What Makes a Minibinder Suit This Universal Stress Protein?

The target is a universal stress protein from Halomicrobium salinisoli, possibly one domain of it: MDAILCAVDGSDRASEAFERALEIAEVTRADLHLLHVVDRTRVGEPALSSGELLVIEREDEGRELLERLADRAREAGVDVETRTCRGDPADEVLRQTEAADADLLVLGARGTDHEERLGTVTRRVCGTCDRRLMVV
The starting binder, an 82-residue minibinder and the first incumbent, is: SMNAYEQFRRALLEGDEAELRRLKRRYGVARARYVRLALRVVFPRPSPRALARLIENLPRNALIFLMEDGETHIYDADELNQ

The two are predicted to dock like this:
Amino acid sequence: MDAILCAVDGSDRASEAFERALEIAEVTRADLHLLHVVDRTRVGEPALSSGELLVIEREDEGRELLERLADRAREAGVDVETRTCRGDPADEVLRQTEAADADLLVLGARGTDHEERLGTVTRRVCGTCDRRLMVV
Amino acid sequence: SMNAYEQFRRALLEGDEAELRRLKRRYGVARARYVRLALRVVFPRPSPRALARLIENLPRNALIFLMEDGETHIYDADELNQ
Repeated sequence: MDAILCAVDGSDRASEAFERALEIAEVTRADLHLLHVVDRTRVGEPALSSGELLVIEREDEGRELLERLADRAREAGVDVETRTCRGDPADEVLRQTEAADADLLVLGARGTDHEERLGTVTRRVCGTCDRRLMVV
Repeated sequence: SMNAYEQFRRALLEGDEAELRRLKRRYGVARARYVRLALRVVFPRPSPRALARLIENLPRNALIFLMEDGETHIYDADELNQ
């Protein structure tokens, strides 16, 4: 196993997904790729300057999250890379998995919306992904 | 009509833990040779090394669910493409 991609959004399930991905990366010596996606359609009218400020704020929050997780991975001796993207989360997760040539994709079962049994993004990725997919 | 593999796959994609328990009870481990490729291994709390070995031996497109109660469900996604 050479590369593991883990998508994170700050939810409790995503934190568990990260820890499981990190444990596997540690024992296999795989490179760990951390991805955060900002869904521009969730911040209102993208052409308005207030909408752009919200997207920038979400990107900054995502970068801070990724920096914290990357520090955790480096403390465990794992080679880690981080990336933030704008777009549809399921599409970007699939695209980035292919771009990194990941052997394993790791996702949380639910996002920040605890009302669903299986998150919309995770459900869509489960139906389409052509790589090994671990749902936490 | 939906076969056992499709029932397990749908229940996993919908996150329906009650349906997963019902299907496992109905088909059992011994009857799950077809479903064994879809419901290959249920481990309570596998070690990271054991889990990594399982994943490395799975075909491309394998689906692995780490349940909140510590059970691990591993499915062979290649059958879903055939």

Where does the binder sit? It uses helix 3, the loop after it and strand 3. They face the target's helix residues R13, R20, E23, I24, V27, T28 and C126, its strand residues L104 and R132 to V136, and nearby loops including M1 and D130. Binder strand 3 pairs backbone to backbone with the target's L133 and V135, while L51, I55, I64 and L66 supply greasy side chains and E68 forms salt bridges with R13 and R110.

How far can these answers be trusted? No measured affinities support them: structures and binding outcomes alike are computed.

1. What does D69N do, in the loop after strand 3? The predicted effect is positive, and this variant becomes the incumbent. Neither D69 nor N69 holds a steady target contact. The mutation removes a negative charge, but the contacts don't show why that should help. Elsewhere, the binder's R9 side chain gains an H-bond to the backbone of C126, while N61 loses its contact with D130.

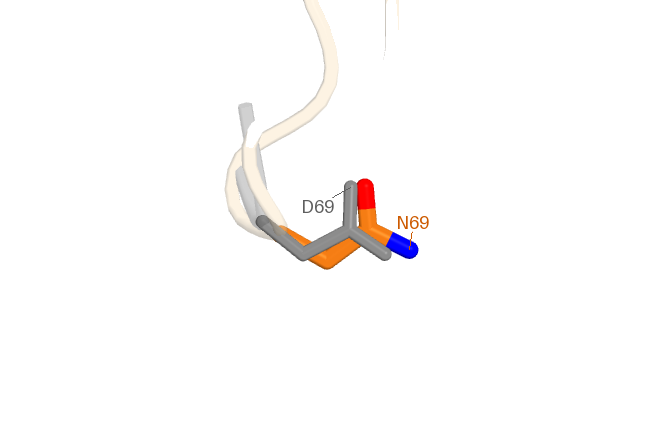
D69N in close-up, with the old side chain in gray and the new one in orange; no target residue is close enough to be drawn. Only one of the repeated predictions is pictured each time, with dashes for its possible hydrogen bonds; the text goes by what most predictions agree on, which may be fewer bonds.

2. Can helix 3 take L51I/I55Y while the following loop takes R60T? Together they make a far poorer predicted binder, so the incumbent stays. Before, L51 touches I24, and I55 touches M1 and L104 while its backbone H-bonds to R132. R60 pairs with D101 and shares a backbone H-bond with R132. Afterwards the model gives no reliable placement, so the contacts can't say which mutation is at fault.

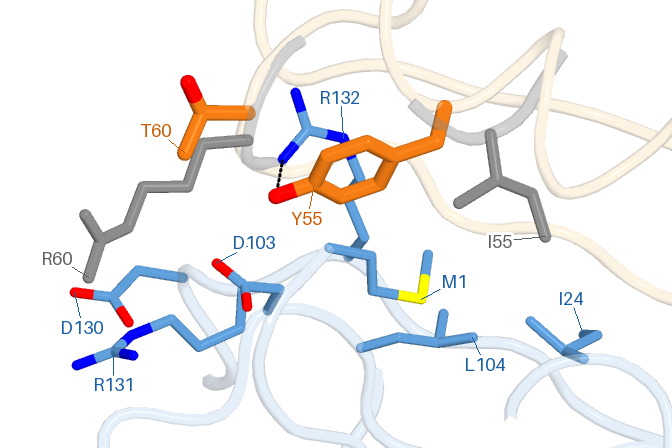
I55Y and R60T, with target residues M1, I24, D103, L104, D130, R131 and R132.

3. What follows from R9D in helix 1, N61L in the loop and L63Y in strand 3? This variant is a poorer predicted binder and is not carried forward. D9 lacks R9's H-bond to the C126 backbone, but Y63 now makes one with its own side chain and still touches L133. L61 sits against D130, which N61 only grazes, and P59 gains a backbone H-bond to R132. The contacts are largely replaced, so they leave the loss unexplained.

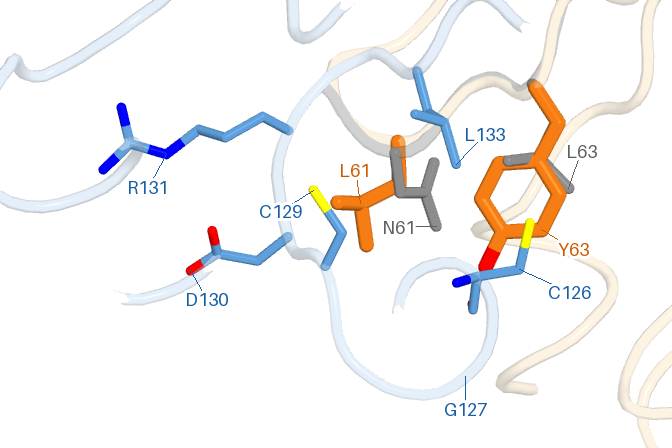
L63Y and N61L, with target residues C126, G127, C129, D130, R131 and L133.

4. How does the incumbent respond to L58F/R60I in the loop and A62I/L66F in strand 3? The combination is expected to reduce affinity greatly, and the incumbent holds. L58, R60 and A62 start with backbone H-bonds to R132, R132 and L133 respectively. L66 pairs with V135 and touches R20, M134 and V136. None of these contacts can be read afterwards, for want of a dependable pose. Three of the new side chains are bulkier, which may crowd the interface.

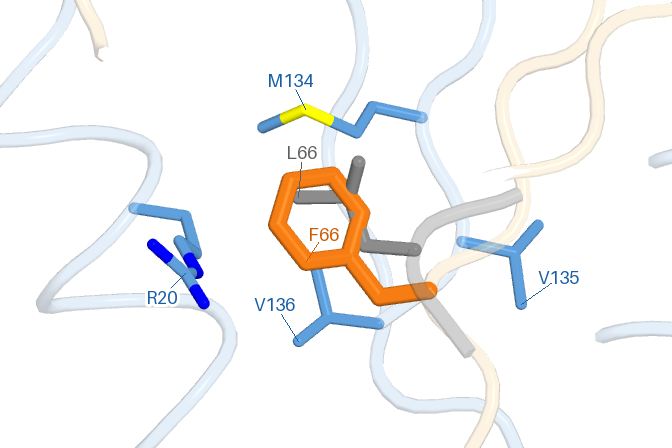
L66F, with target residues R20, M134, V135 and V136.

5. What if helix 3 carries A52G/I55V and strand 3 carries I64V/F65Y? The predicted effect is strongly negative, and the incumbent is unchanged. Yet the direct contacts mostly survive: V55 keeps M1, L104 and R132, V64 keeps L133, M134 and V135, and Y65 keeps V135. G52, like A52, only grazes the target helix. The losses lie elsewhere, including E68's salt bridge with R13 and the H-bond from E56's side chain to the M1 backbone. Losing the charge pair may contribute.

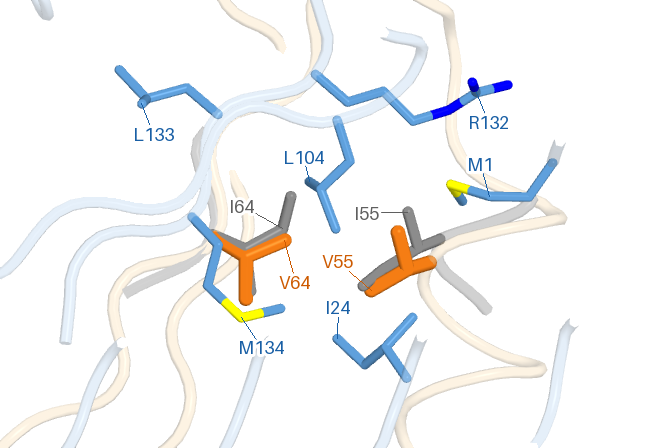
I55V and I64V, with target residues M1, I24, L104, R132, L133 and M134.

6. What do R9K in helix 1, V35E in strand 1, I55Y in helix 3 and R60H in the loop do together? They are expected to enhance affinity greatly, and the variant becomes the incumbent. Y55 trades M1 and L104 for I24 and M134, keeping its backbone H-bond to R132. H60 keeps R60's backbone pairing with R132 but not its salt bridge with D101. K9 loses the H-bond to C126, and position 35 has no steady contact before or after. The contacts don't reveal which mutation matters.

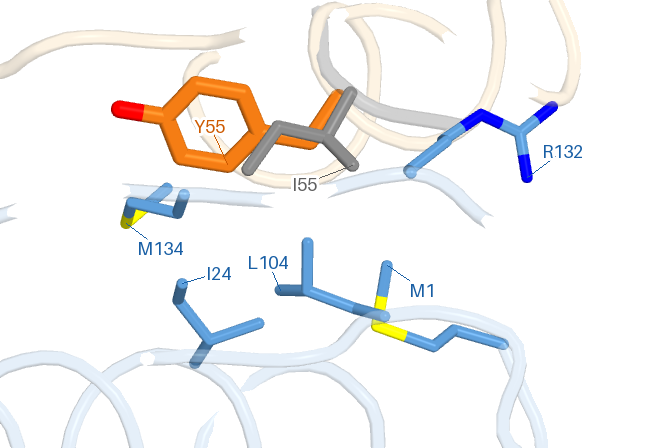
I55Y, with target residues M1, I24, L104, R132 and M134.

7. Can tyrosines serve at both P48 in helix 3 and E68 in the loop, as P48Y/E68Y? This is a far poorer predicted binder, and the incumbent remains. Y48 keeps P48's contact with V27 and adds E23. Y68 touches and H-bonds to R13, but E68's salt bridge is gone. An uncharged tyrosine probably answers that arginine less well than a glutamate does. E56 also loses its contacts with M1, so the blame can't be assigned to one mutation.

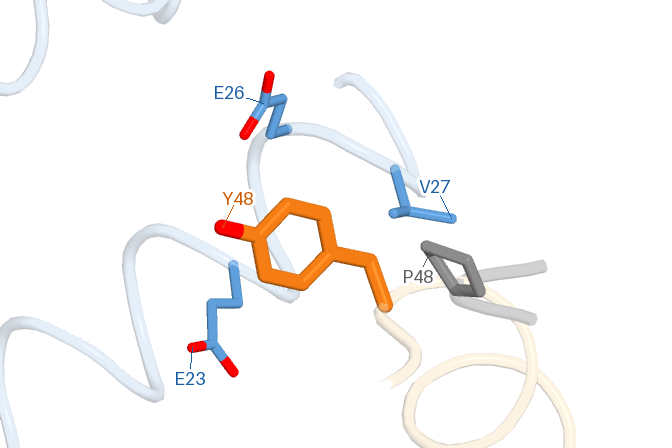
P48Y, with target residues E23, E26 and V27.

8. What does A62M/L66H do to strand 3? The predicted effect is strongly negative, so neither mutation is kept. M62 and H66 preserve the backbone pairing with L133 and V135. However, H66 gives up L66's side-chain contacts with R20, M134 and V136, and the loop residues P59 and H60 lose their backbone H-bonds to R132. Histidine's polarity may suit the greasy M134 and V136 poorly, though A62M is not ruled out as a cause.

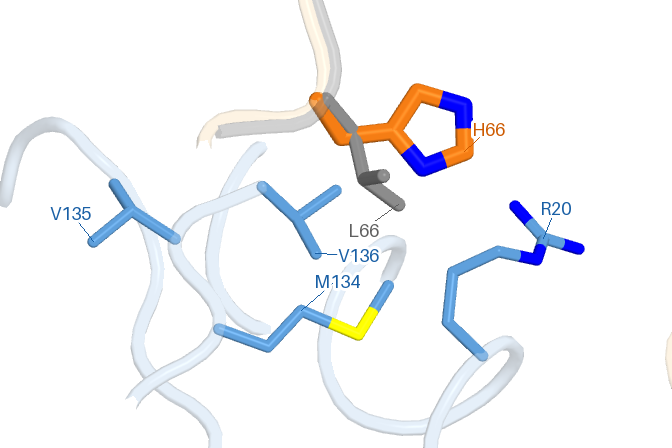
L66H, with target residues R20, M134, V135 and V136.

9. Does H60R, alone in the loop, change anything? Hardly: predicted binding is about level, and the incumbent keeps H60. Arginine brings a positive charge close to the target's R131, but the backbone pairing with R132 is the same for both residues. That shared pairing may matter more here than the choice between these two side chains.

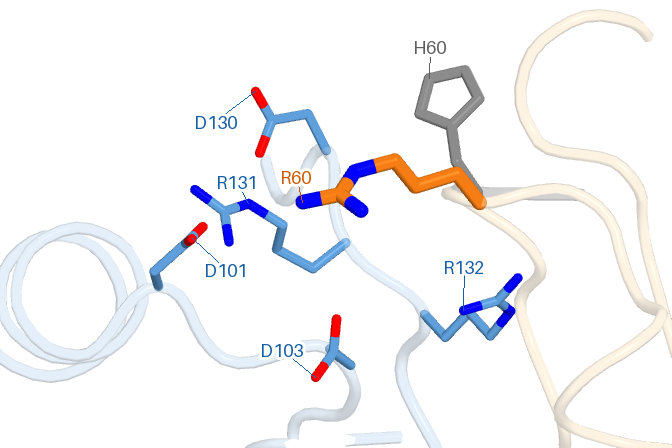
H60R, with target residues D101, D103, D130, R131 and R132.

10. What happens when I64K puts a lysine in the middle of strand 3? It alone makes a far poorer predicted binder, and the incumbent stands. I64 pairs through its backbone with L133 and V135 while its side chain rests on M134. With K64, no trustworthy pose remains from which to read contacts. A charged side chain is probably a poor match for greasy M134.

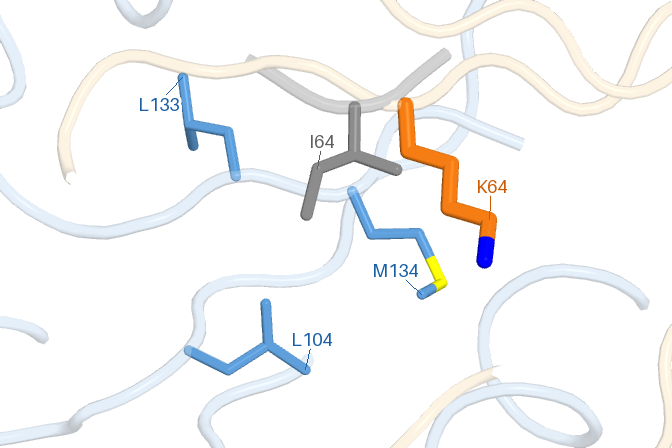
I64K, with target residues L104, L133 and M134.

11. How does P44E, in the loop before helix 3, fare alongside H60R/N61R in the loop after it? The trio is a better predicted binder and becomes the incumbent. E44, like P44, has no steady target contact. R60 keeps the backbone pairing with R132, and R61 still touches D130 as N61 does. H60R alone makes little difference, but P44E and N61R are not separated, and the nearly unchanged contacts don't explain the gain.

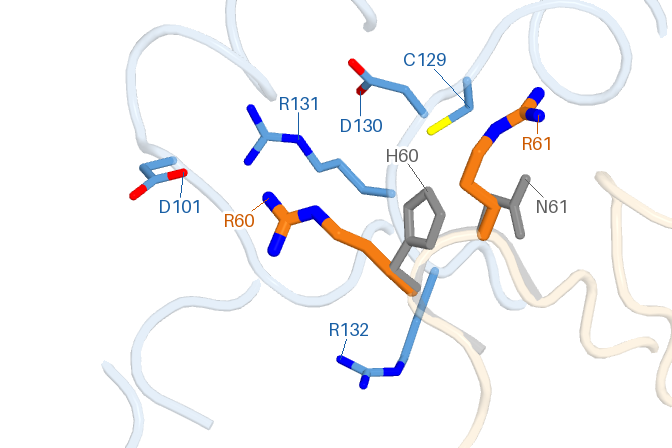
N61R and H60R, with target residues D101, C129, D130, R131 and R132.

12. Can R49K/A52V in helix 3 join A62L in strand 3? The variant is expected to reduce affinity greatly, so the incumbent is retained. K49 now rests on V27, V52 reaches I24, V27 and T28, and L62 keeps the backbone pairing with L133. But Y55 loses I24, M134 and its backbone H-bond to R132, turning instead to M1, D103 and the R132 side chain. Added bulk nearby may displace it.

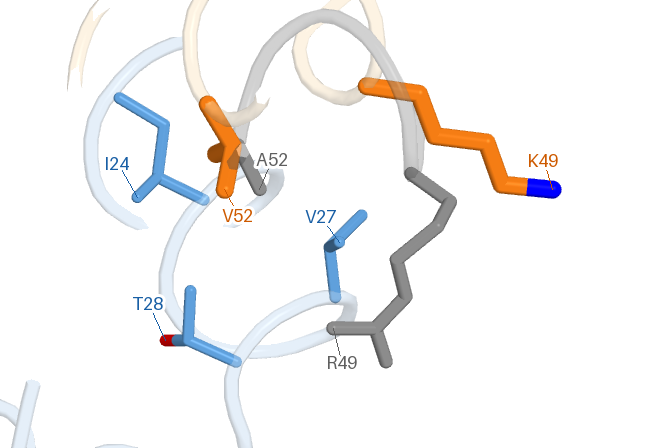
A52V and R49K, with target residues I24, V27 and T28.

13. What does Y55I in helix 3 do, together with R61N in the loop? The predicted effect is positive, and the pair enters the incumbent. I55 contacts M1 and L104 rather than I24 and M134, while its backbone H-bond to R132 persists. N61 touches D130 just as R61 does. L51 regains its contact with I24, perhaps because isoleucine is smaller than tyrosine, though the two mutations are not tested apart.

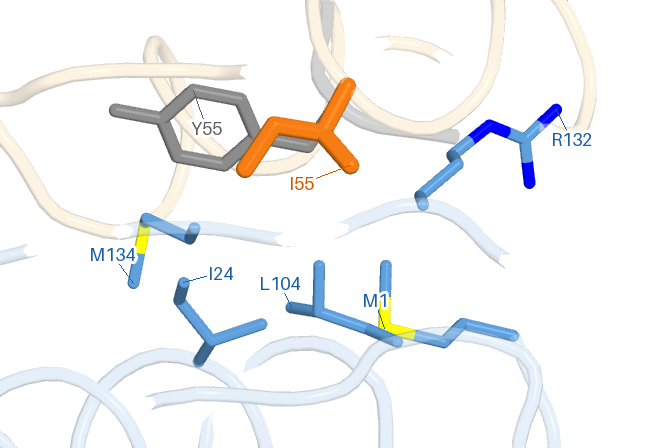
Y55I, with target residues M1, I24, L104, R132 and M134.

14. Is leucine special at position 66 of strand 3, or will L66I do? Predicted affinity is essentially unchanged, and the incumbent keeps leucine. I66 loses the contact with R20 but retains M134, V136 and the backbone pairing with V135. Two greasy side chains of similar size appear interchangeable here.

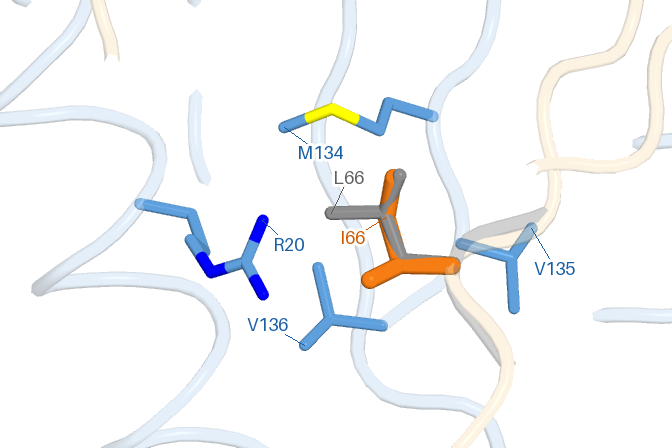
L66I, with target residues R20, M134, V135 and V136.

15. What do L51I in helix 3 and L63V/M67R in strand 3 bring? A poorer predicted binder, and no change of incumbent. I51 only grazes I24, where L51 rests firmly, and V63 keeps L133. R67 loses M67's slight contact with E116, and F65 lets go of C126, although E68 gains a salt bridge with R110. The weaker greasy contact at I24 may contribute, but the three mutations are not separated.

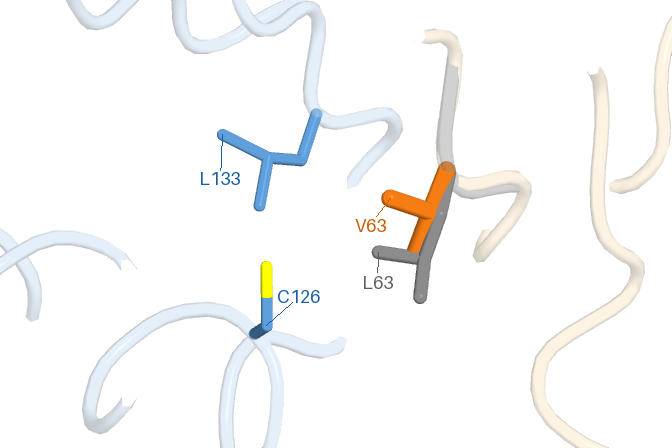
L63V, with target residues C126 and L133.

16. Can helix 3 hold an arginine through A52R? Alone, it has a strongly negative predicted effect, and the incumbent stays. A52 lies lightly against I24, V27 and T28. R52 has no steady target contact, and the whole binder adopts a different pose. A long, charged side chain is probably too large for this close-fitting spot.

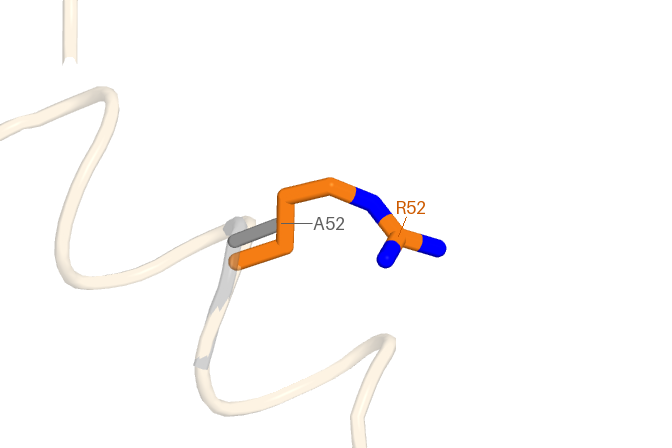
A52R, with the old binder laid onto the new pose; no target residue is close enough to be drawn.

17. Does strand 3 need its aromatic ring, or can F65I replace it? Predicted binding is much the same, and the incumbent keeps F65. Phenylalanine touches L118, C126 and V135, whereas I65 only grazes V135. The aromatic ring seems dispensable, at least when another greasy side chain takes its place.

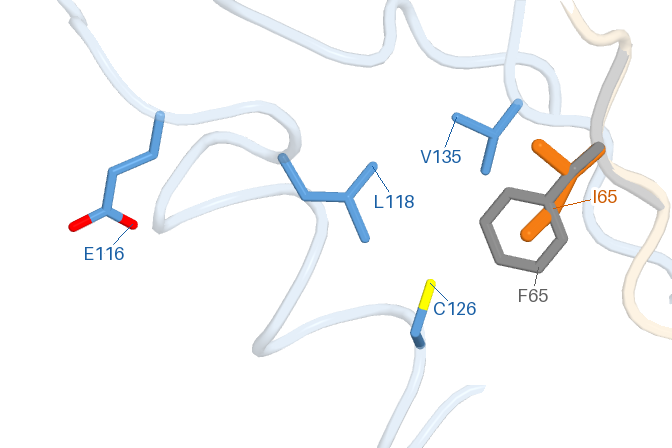
F65I, with target residues E116, L118, C126 and V135.

Which design is best overall? It is the incumbent set by Y55I/R61N, a far better predicted binder than the start. It differs from the start by R9K, V35E, P44E and D69N: SMNAYEQFKRALLEGDEAELRRLKRRYGVARARYERLALRVVFERPSPRALARLIENLPRNALIFLMENGETHIYDADELNQ

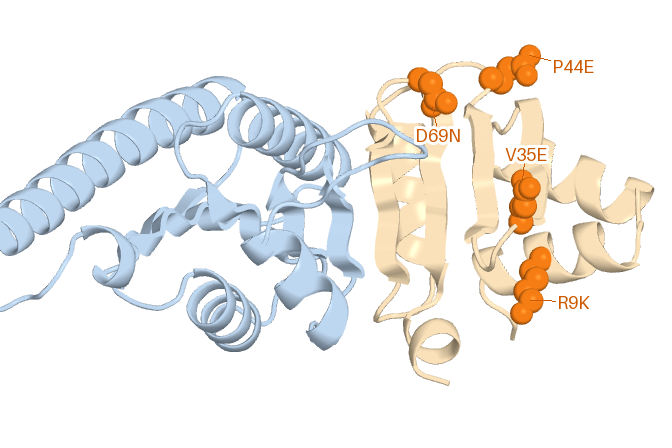
The whole final complex, with the target in pale blue, the binder in pale orange and the side chains that differ from the start as orange spheres.

What does this target want from a binder? The predictions favor a strand whose backbone pairs with L133 and V135, with greasy side chains facing outward from it. Position 64 should stay greasy, since lysine alone is strongly unfavorable. Position 66 accepts leucine or isoleucine, and position 65 phenylalanine or isoleucine.

On helix 3, position 52 should stay small: arginine alone is strongly unfavorable, and both glycine and valine appear only in losing combinations. Leucine at 51 and isoleucine at 55 suit the greasy surface around I24, M1 and L104, although tyrosine at 55 also appears in improved variants. Alanine at 62 is the cautious choice, because every larger replacement comes in a losing combination.

In the loops, glutamate at 68 suits the positive R13, though its replacement is never tested alone. Position 60 tolerates arginine or histidine, provided the backbone pairing with R132 remains.

What should be avoided? Chiefly charge at position 64 and a large, charged side chain at 52. And where might gains lie? All four lasting changes fall at positions without steady target contacts in the final design. Only D69N is tested alone, so how the others contribute remains open.